Side-chain swaps in a minibinder against a KfrA domain protein

A methionine, next to a proline on one of the target's helices, offers a greasy foothold in a site bordered by lysine and arginine. The target is a KfrA N-terminal DNA-binding domain-containing protein from Alteromonadaceae, possibly a single domain of it, and the binder is a three-helix protein of 77 residues. All structures and outcomes here come from prediction, and none from measurement.

Target: MSQQIVLLAIKSLVDDNKQPTLALVKGRLSSRQPMPLVIEAINAFKRDPSIIEGLTPAEPTVVASTNTLSLEKRVAELESQVAFLLKRVTQLEANH

Starting binder: NPEEERNIRIGMEMLKVVLEDMPEHFRDELSEKIAERRIKEARKLIDRLAKELIERKLSRQGIEDLIEREYDRFMAN

Initially, binder helix 1 lays M14 against target M35, P36 and I39, and D21, E24 and H25 along target Q19 to L24. Its R9, M12, E13 and K16 touch a separate patch at target L85, L86 and V89. From helix 3, Y71 reaches target M35, while E68 and D72 pair with target K26. Each trial modifies the parent, the best design so far, and swaps always refer to the binder.

Trial 1 combines I54K and Y71W, and ranks far lower. In the parent, Y71 rests against target L22, K26 and M35 and hydrogen-bonds to the backbone of target A23, whereas I54 has no lasting contact. The variant cannot be placed reliably. Tryptophan's bulk and missing hydroxyl are plausible causes, though I54K may contribute.

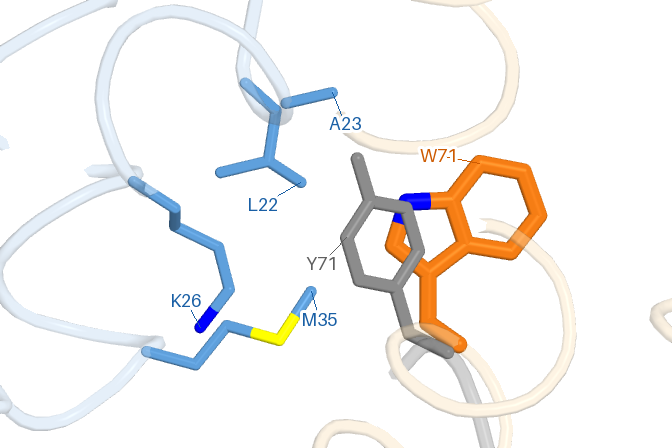
Y71W overlaid on the parent's pose near target L22, A23, K26 and M35, with the old side chain gray, the new one orange and target residues blue. Only one of the repeated predictions is pictured each time, with dashes for its possible hydrogen bonds; the text goes by what most predictions agree on, which may be fewer bonds.

With D28S and I54R in trial 2, predicted affinity increases. D28 only grazed target Q19, and neither new residue holds a contact. The binder shifts, however, and forms salt bridges from E24 to target K46 and from E29 to target K18. These may explain the gain, which cannot be assigned to either swap. The variant becomes the parent.

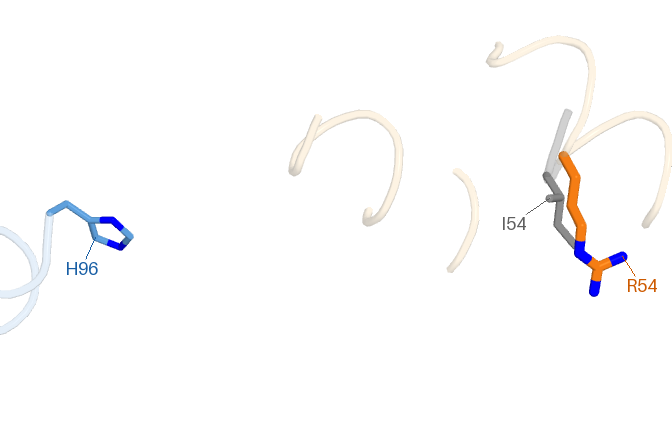
I54R, shown with target H96.

Trial 3, D21Y with Y71W, ranks far below this parent and gives no dependable pose. D21 had nestled against target T21 and L22, hydrogen-bonding to the L22 backbone. Large rings at both positions may crowd this stretch and disrupt its backbone bonds.

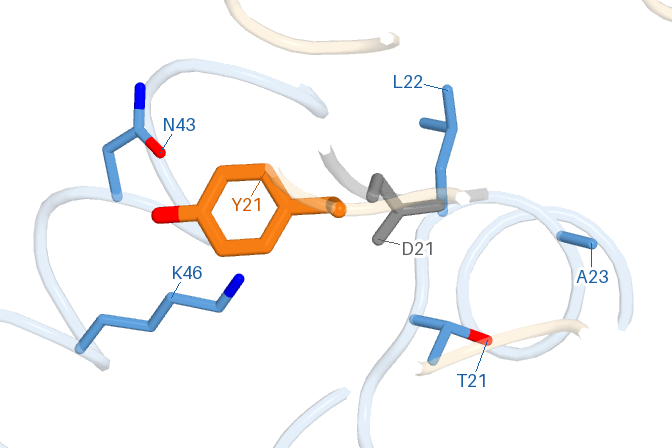
D21Y overlaid on the parent's pose, with target T21, L22, A23, N43 and K46.

L45F alone ranks higher in trial 4 and is carried forward. Neither side chain at this helix 2 position stays in touch with the target. Elsewhere, binder E29 settles against target L24, and E24 lets go of target Q19. The effect seems indirect, perhaps through packing within the binder.

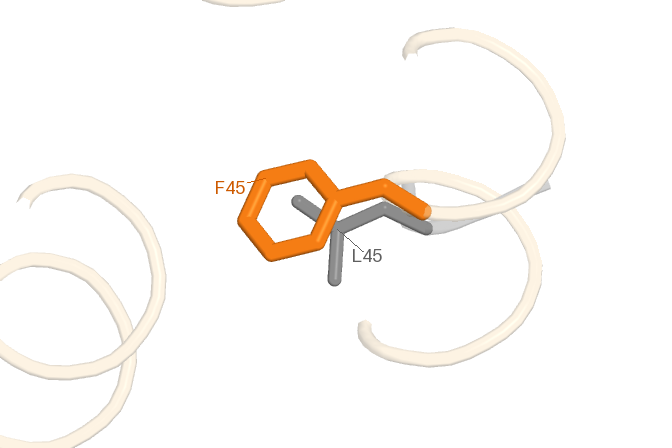
L45F, with no target residue near enough to draw.

Trial 5 pairs D21N with Y71F, and predicted affinity decreases sharply. Both swaps roughly preserve shape, yet no convincing complex emerges. Asparagine lacks the charge that may help D21 accept a bond from the target L22 backbone, and phenylalanine lacks the hydroxyl for target A23. Either loss could matter.

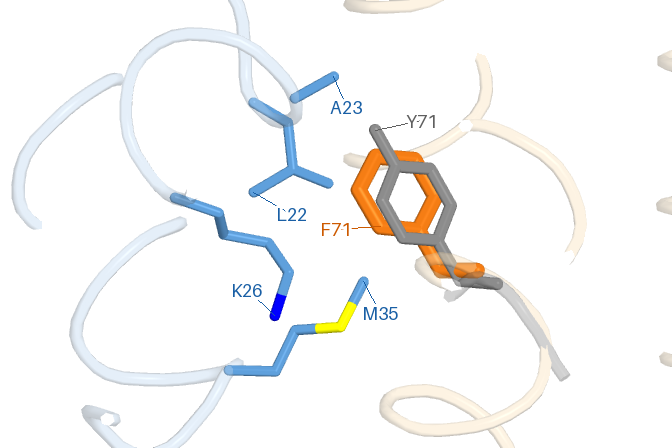
Y71F overlaid on the parent's pose, with target L22, A23, K26 and M35.

Y71I, the only swap in trial 6, ranks far lower. The binder's position becomes uncertain, and this time the change at 71 is sufficient. Short, branched isoleucine probably cannot span target L22, K26 and M35, and it has no side-chain donor for target A23.

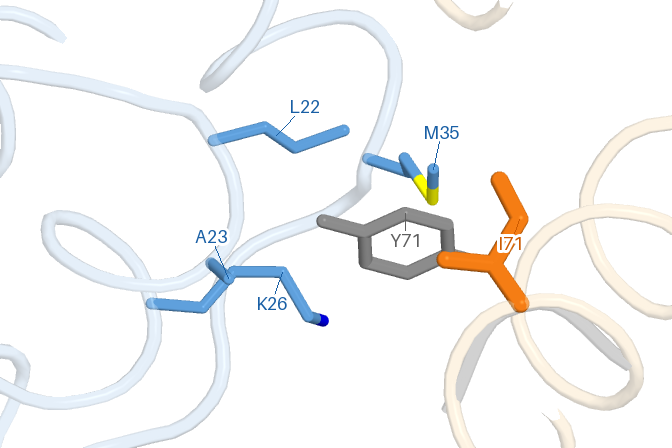
Y71I overlaid on the parent's pose, with target L22, A23, K26 and M35.

For M14F, D21E and E24K in trial 7, predicted affinity decreases steeply. F14 adds target I39 to the methionine's contacts with M35 and P36. The longer E21 still touches target L22 but loses its backbone bond and target T21, while K24 puts a positive charge beside target K46, replacing a salt bridge. The polar losses likely outweigh any added packing.

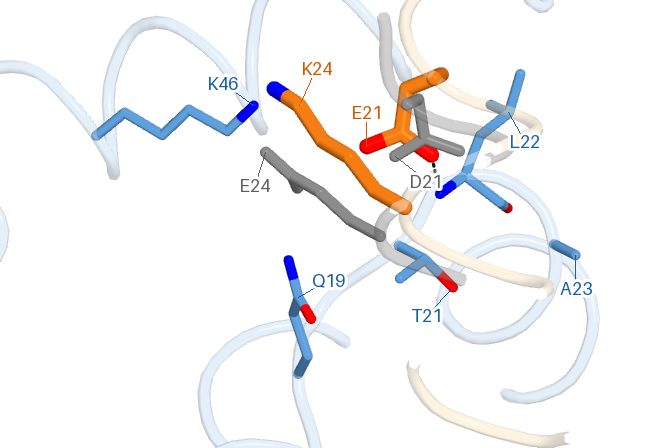
D21E and E24K, with target Q19, T21, L22, A23 and K46.

Trial 8 brings M14Y, E29N and E64Y, and ranks much lower. Y14 trades target M35 for I39, and N29 loses the salt bridge to target K18 and only brushes target L24. Y64 lies against target P36 as the glutamate did. Binder Y71 gains packing on target A23, but this apparently does not offset the losses.

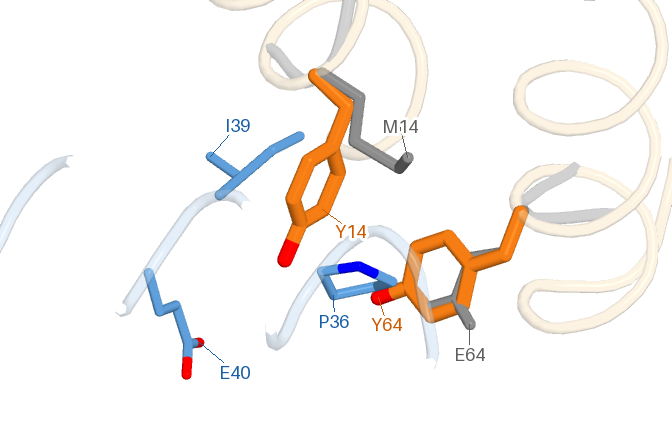
M14Y and E64Y near target P36, I39 and E40, with the parent overlaid on the new pose.

E36K leaves the ranking essentially unchanged in trial 9, so the parent stays. This helix 2 position has no persistent target contact with either charge, which probably explains its tolerance.

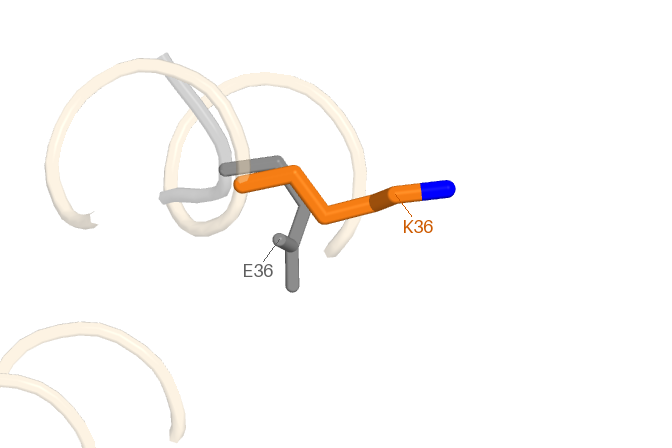
E36K, with no target residue in drawing range.

In trial 10, E29D and E64R rank far lower, and the pose is unresolved. Aspartate may be too short to reach target K18 as E29 did. Arginine, replacing the glutamate on target P36, brings positive charge toward an already basic site.

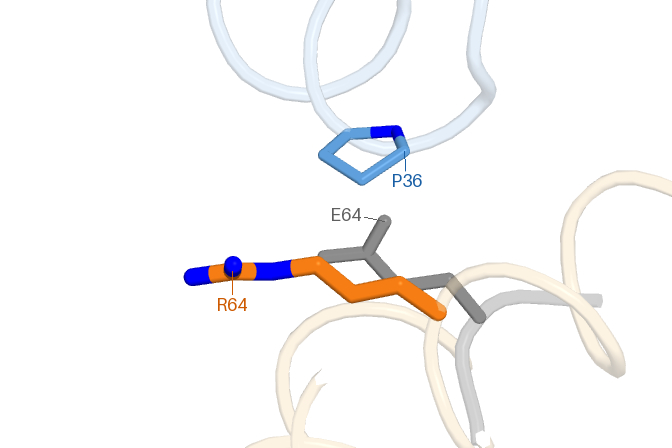
E64R overlaid on the parent's pose beside target P36.

Predicted affinity decreases greatly with V17I, E24D and I34E in trial 11, which has no trustworthy pose. The swaps enlarge a side chain resting on target I39, shorten the partner of target K46, and add charge at a hydrophobic position outside the interface. Crowding, a lost salt bridge or a disturbed fold could each be responsible.

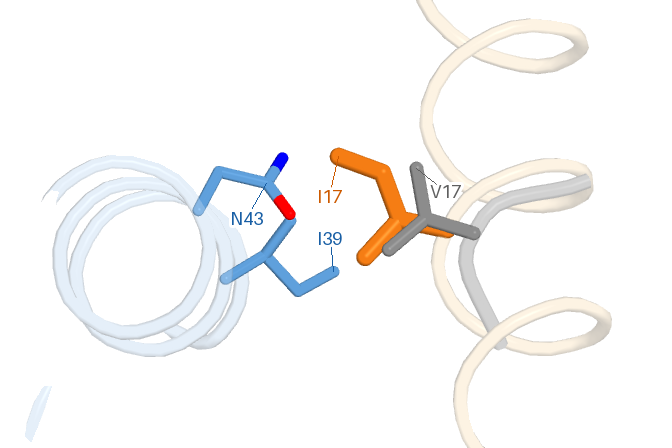
V17I overlaid on the parent's pose, with target I39 and N43.

Trial 12 joins M14L, E24D and Y71W, and also ranks far lower. No binding mode stands out. Leucine changes the shape presented to target M35 and P36, aspartate has less reach toward target K46, and tryptophan again displaces the tyrosine, so the causes cannot be separated.

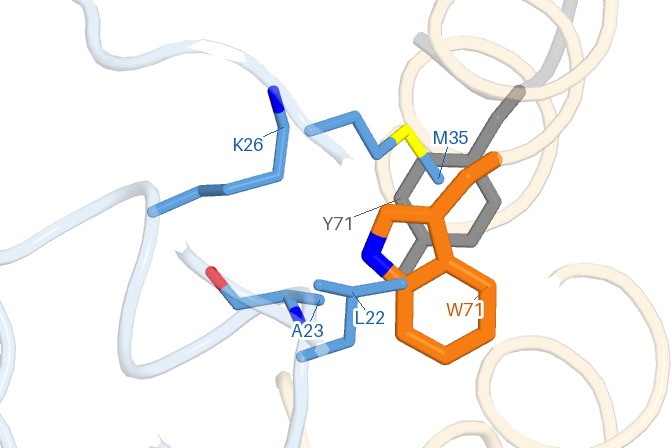
Y71W overlaid on the parent's pose, with target L22, A23, K26 and M35.

D21V and D72N, in trial 13, bring a large decrease in predicted affinity and leave the placement in doubt. Valine's side chain cannot hydrogen-bond to the target L22 backbone, and neutral asparagine cannot keep the salt bridge to target K26.

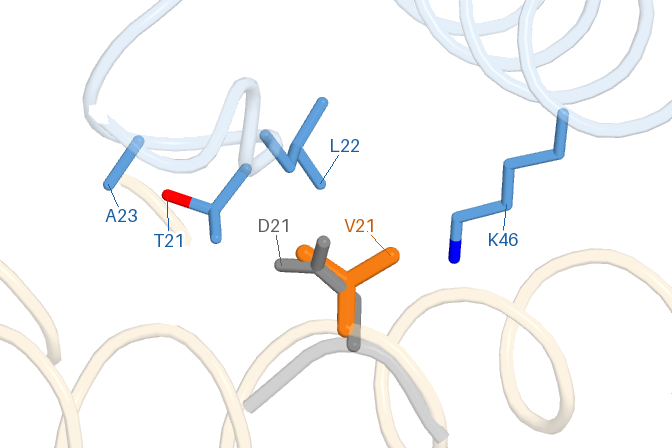
D21V overlaid on the parent's pose, with target T21, L22, A23 and K46.

Trial 14 makes N1S, E4L and R43K, and ranks higher. All three are kept. These positions, at the N-terminus and in helices 1 and 2, hold no target contact before or after, so the interface does not explain the gain.

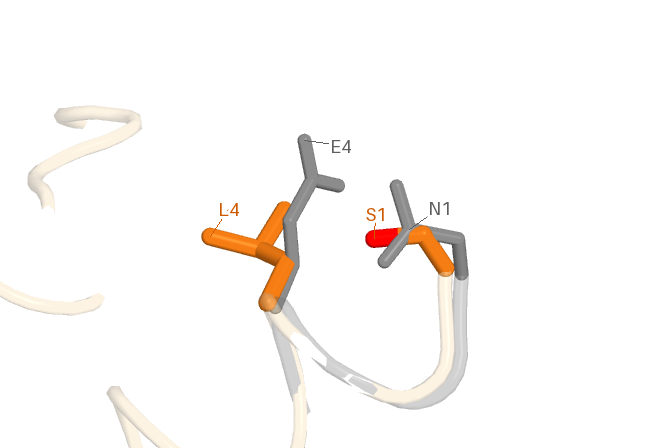
N1S and E4L, with no target residue close enough to show.

E24I, E29R and E68V together rank far lower in trial 15, without a credible pose. The glutamates had paired with target K46, K18, and K26 and R32, respectively, and E68 also lay against target M35. Removing these acids and adding an arginine probably spoils the charge match across the site.

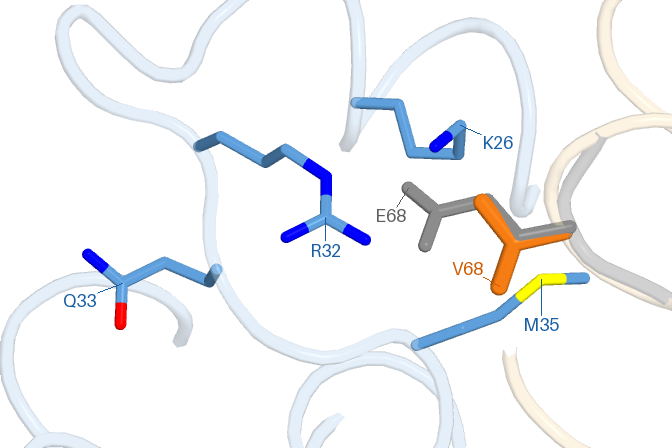
E68V overlaid on the parent's pose, with target K26, R32, Q33 and M35.

With I34G and K40R in trial 16, predicted affinity decreases sharply. Neither original residue holds on to the target, yet the binder no longer docks with confidence. Glycine may weaken helix 2 and remove internal packing, although it is not tested apart from K40R.

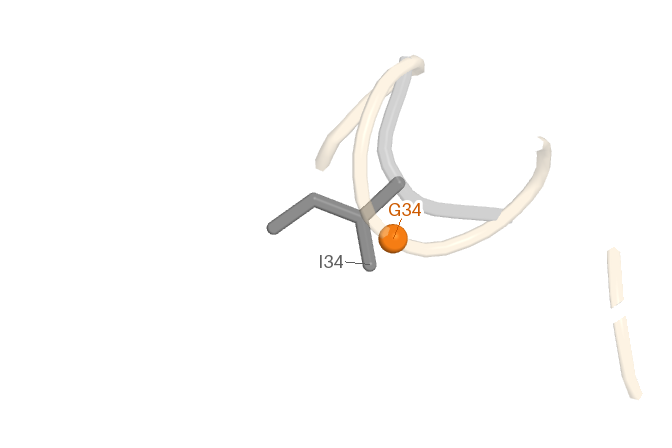
I34G overlaid on the parent's pose, with no target residue near enough to draw.

E64V ranks level with the parent in trial 17 and is not adopted. Valine meets target P36 just as glutamate does, suggesting that this contact needs no negative charge.

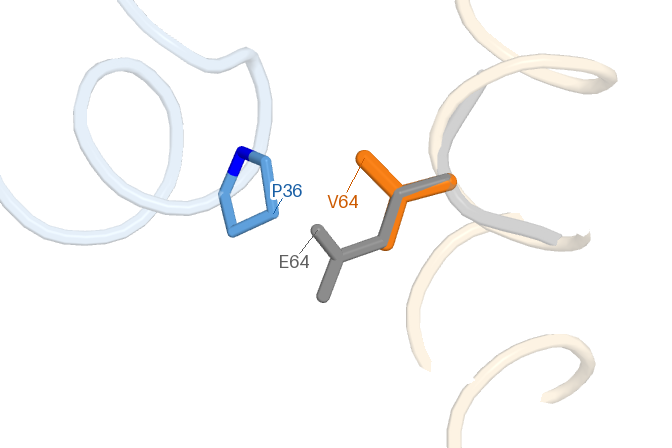
E64V beside target P36, with the parent overlaid on the new pose.

Trial 18 combines R60K with E64V and ranks far lower. The binder shifts and V64 leaves target P36, while position 60 has no stable contact in either form. Since E64V alone is neutral, R60K or the pairing is implicated, for reasons the contacts do not reveal.

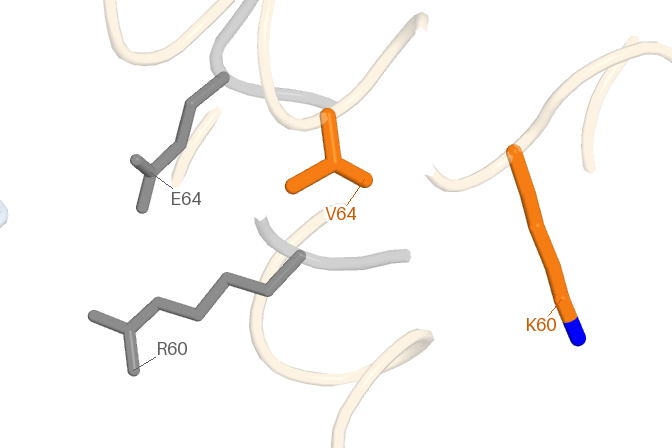
E64V and R60K, with the parent overlaid on the new pose and no target residue in range.

In trial 19, P23K and K57G increase predicted affinity and are retained. Neither position engages the target, but binder M14 takes over from V17 against target I39. Removing a helical proline or placing glycine in a loop might ease the backbone, though neither swap is tested alone.

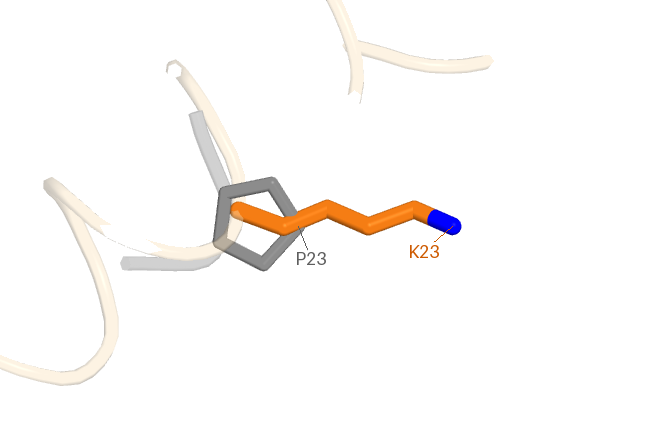
P23K, with no target residue close enough to draw.

This variant is the best overall and ranks far above the start, carrying N1S, E4L, P23K, D28S, R43K, L45F, I54R and K57G. Its confidently predicted interface no longer includes target L85, L86 or V89.

Final binder: SPELERNIRIGMEMLKVVLEDMKEHFRSELSEKIAERRIKEAKKFIDRLAKELRERGLSRQGIEDLIEREYDRFMAN

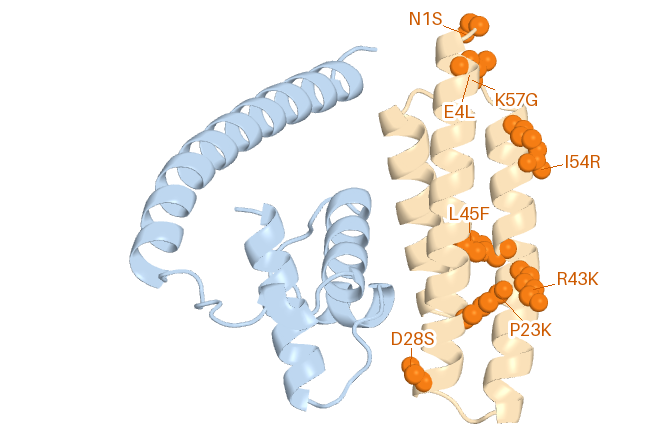
The final complex, with the target pale blue, the binder pale orange and side chains that differ from the start as orange spheres.

The predictions favor a hydrophobic center with hydrogen bonds and acids around it. Binder Y71 has the most direct support, its ring covering target L22, K26 and M35 and its hydroxyl meeting the A23 backbone. M14 supplies a flexible nonpolar chain for target M35, P36 and I39. The short acid D21 bonds to the target L22 backbone, and H25, never varied, bonds to target T21. Binder E24 pairs with target K46 and bonds to Q19, E29 pairs with target K18, E68 with target K26 and R32, and D72 with target K26. Position 64 accepts glutamate or valine against target P36.

The predictions disfavor replacing Y71 or D21, shortening, neutralizing or reversing the salt-bridging acids, and putting glycine or charge at binder I34, although most of this evidence comes from combined swaps. Every gain comes from positions with little or no target contact, so the favored approach is to preserve the contact residues and vary the scaffold around them cautiously.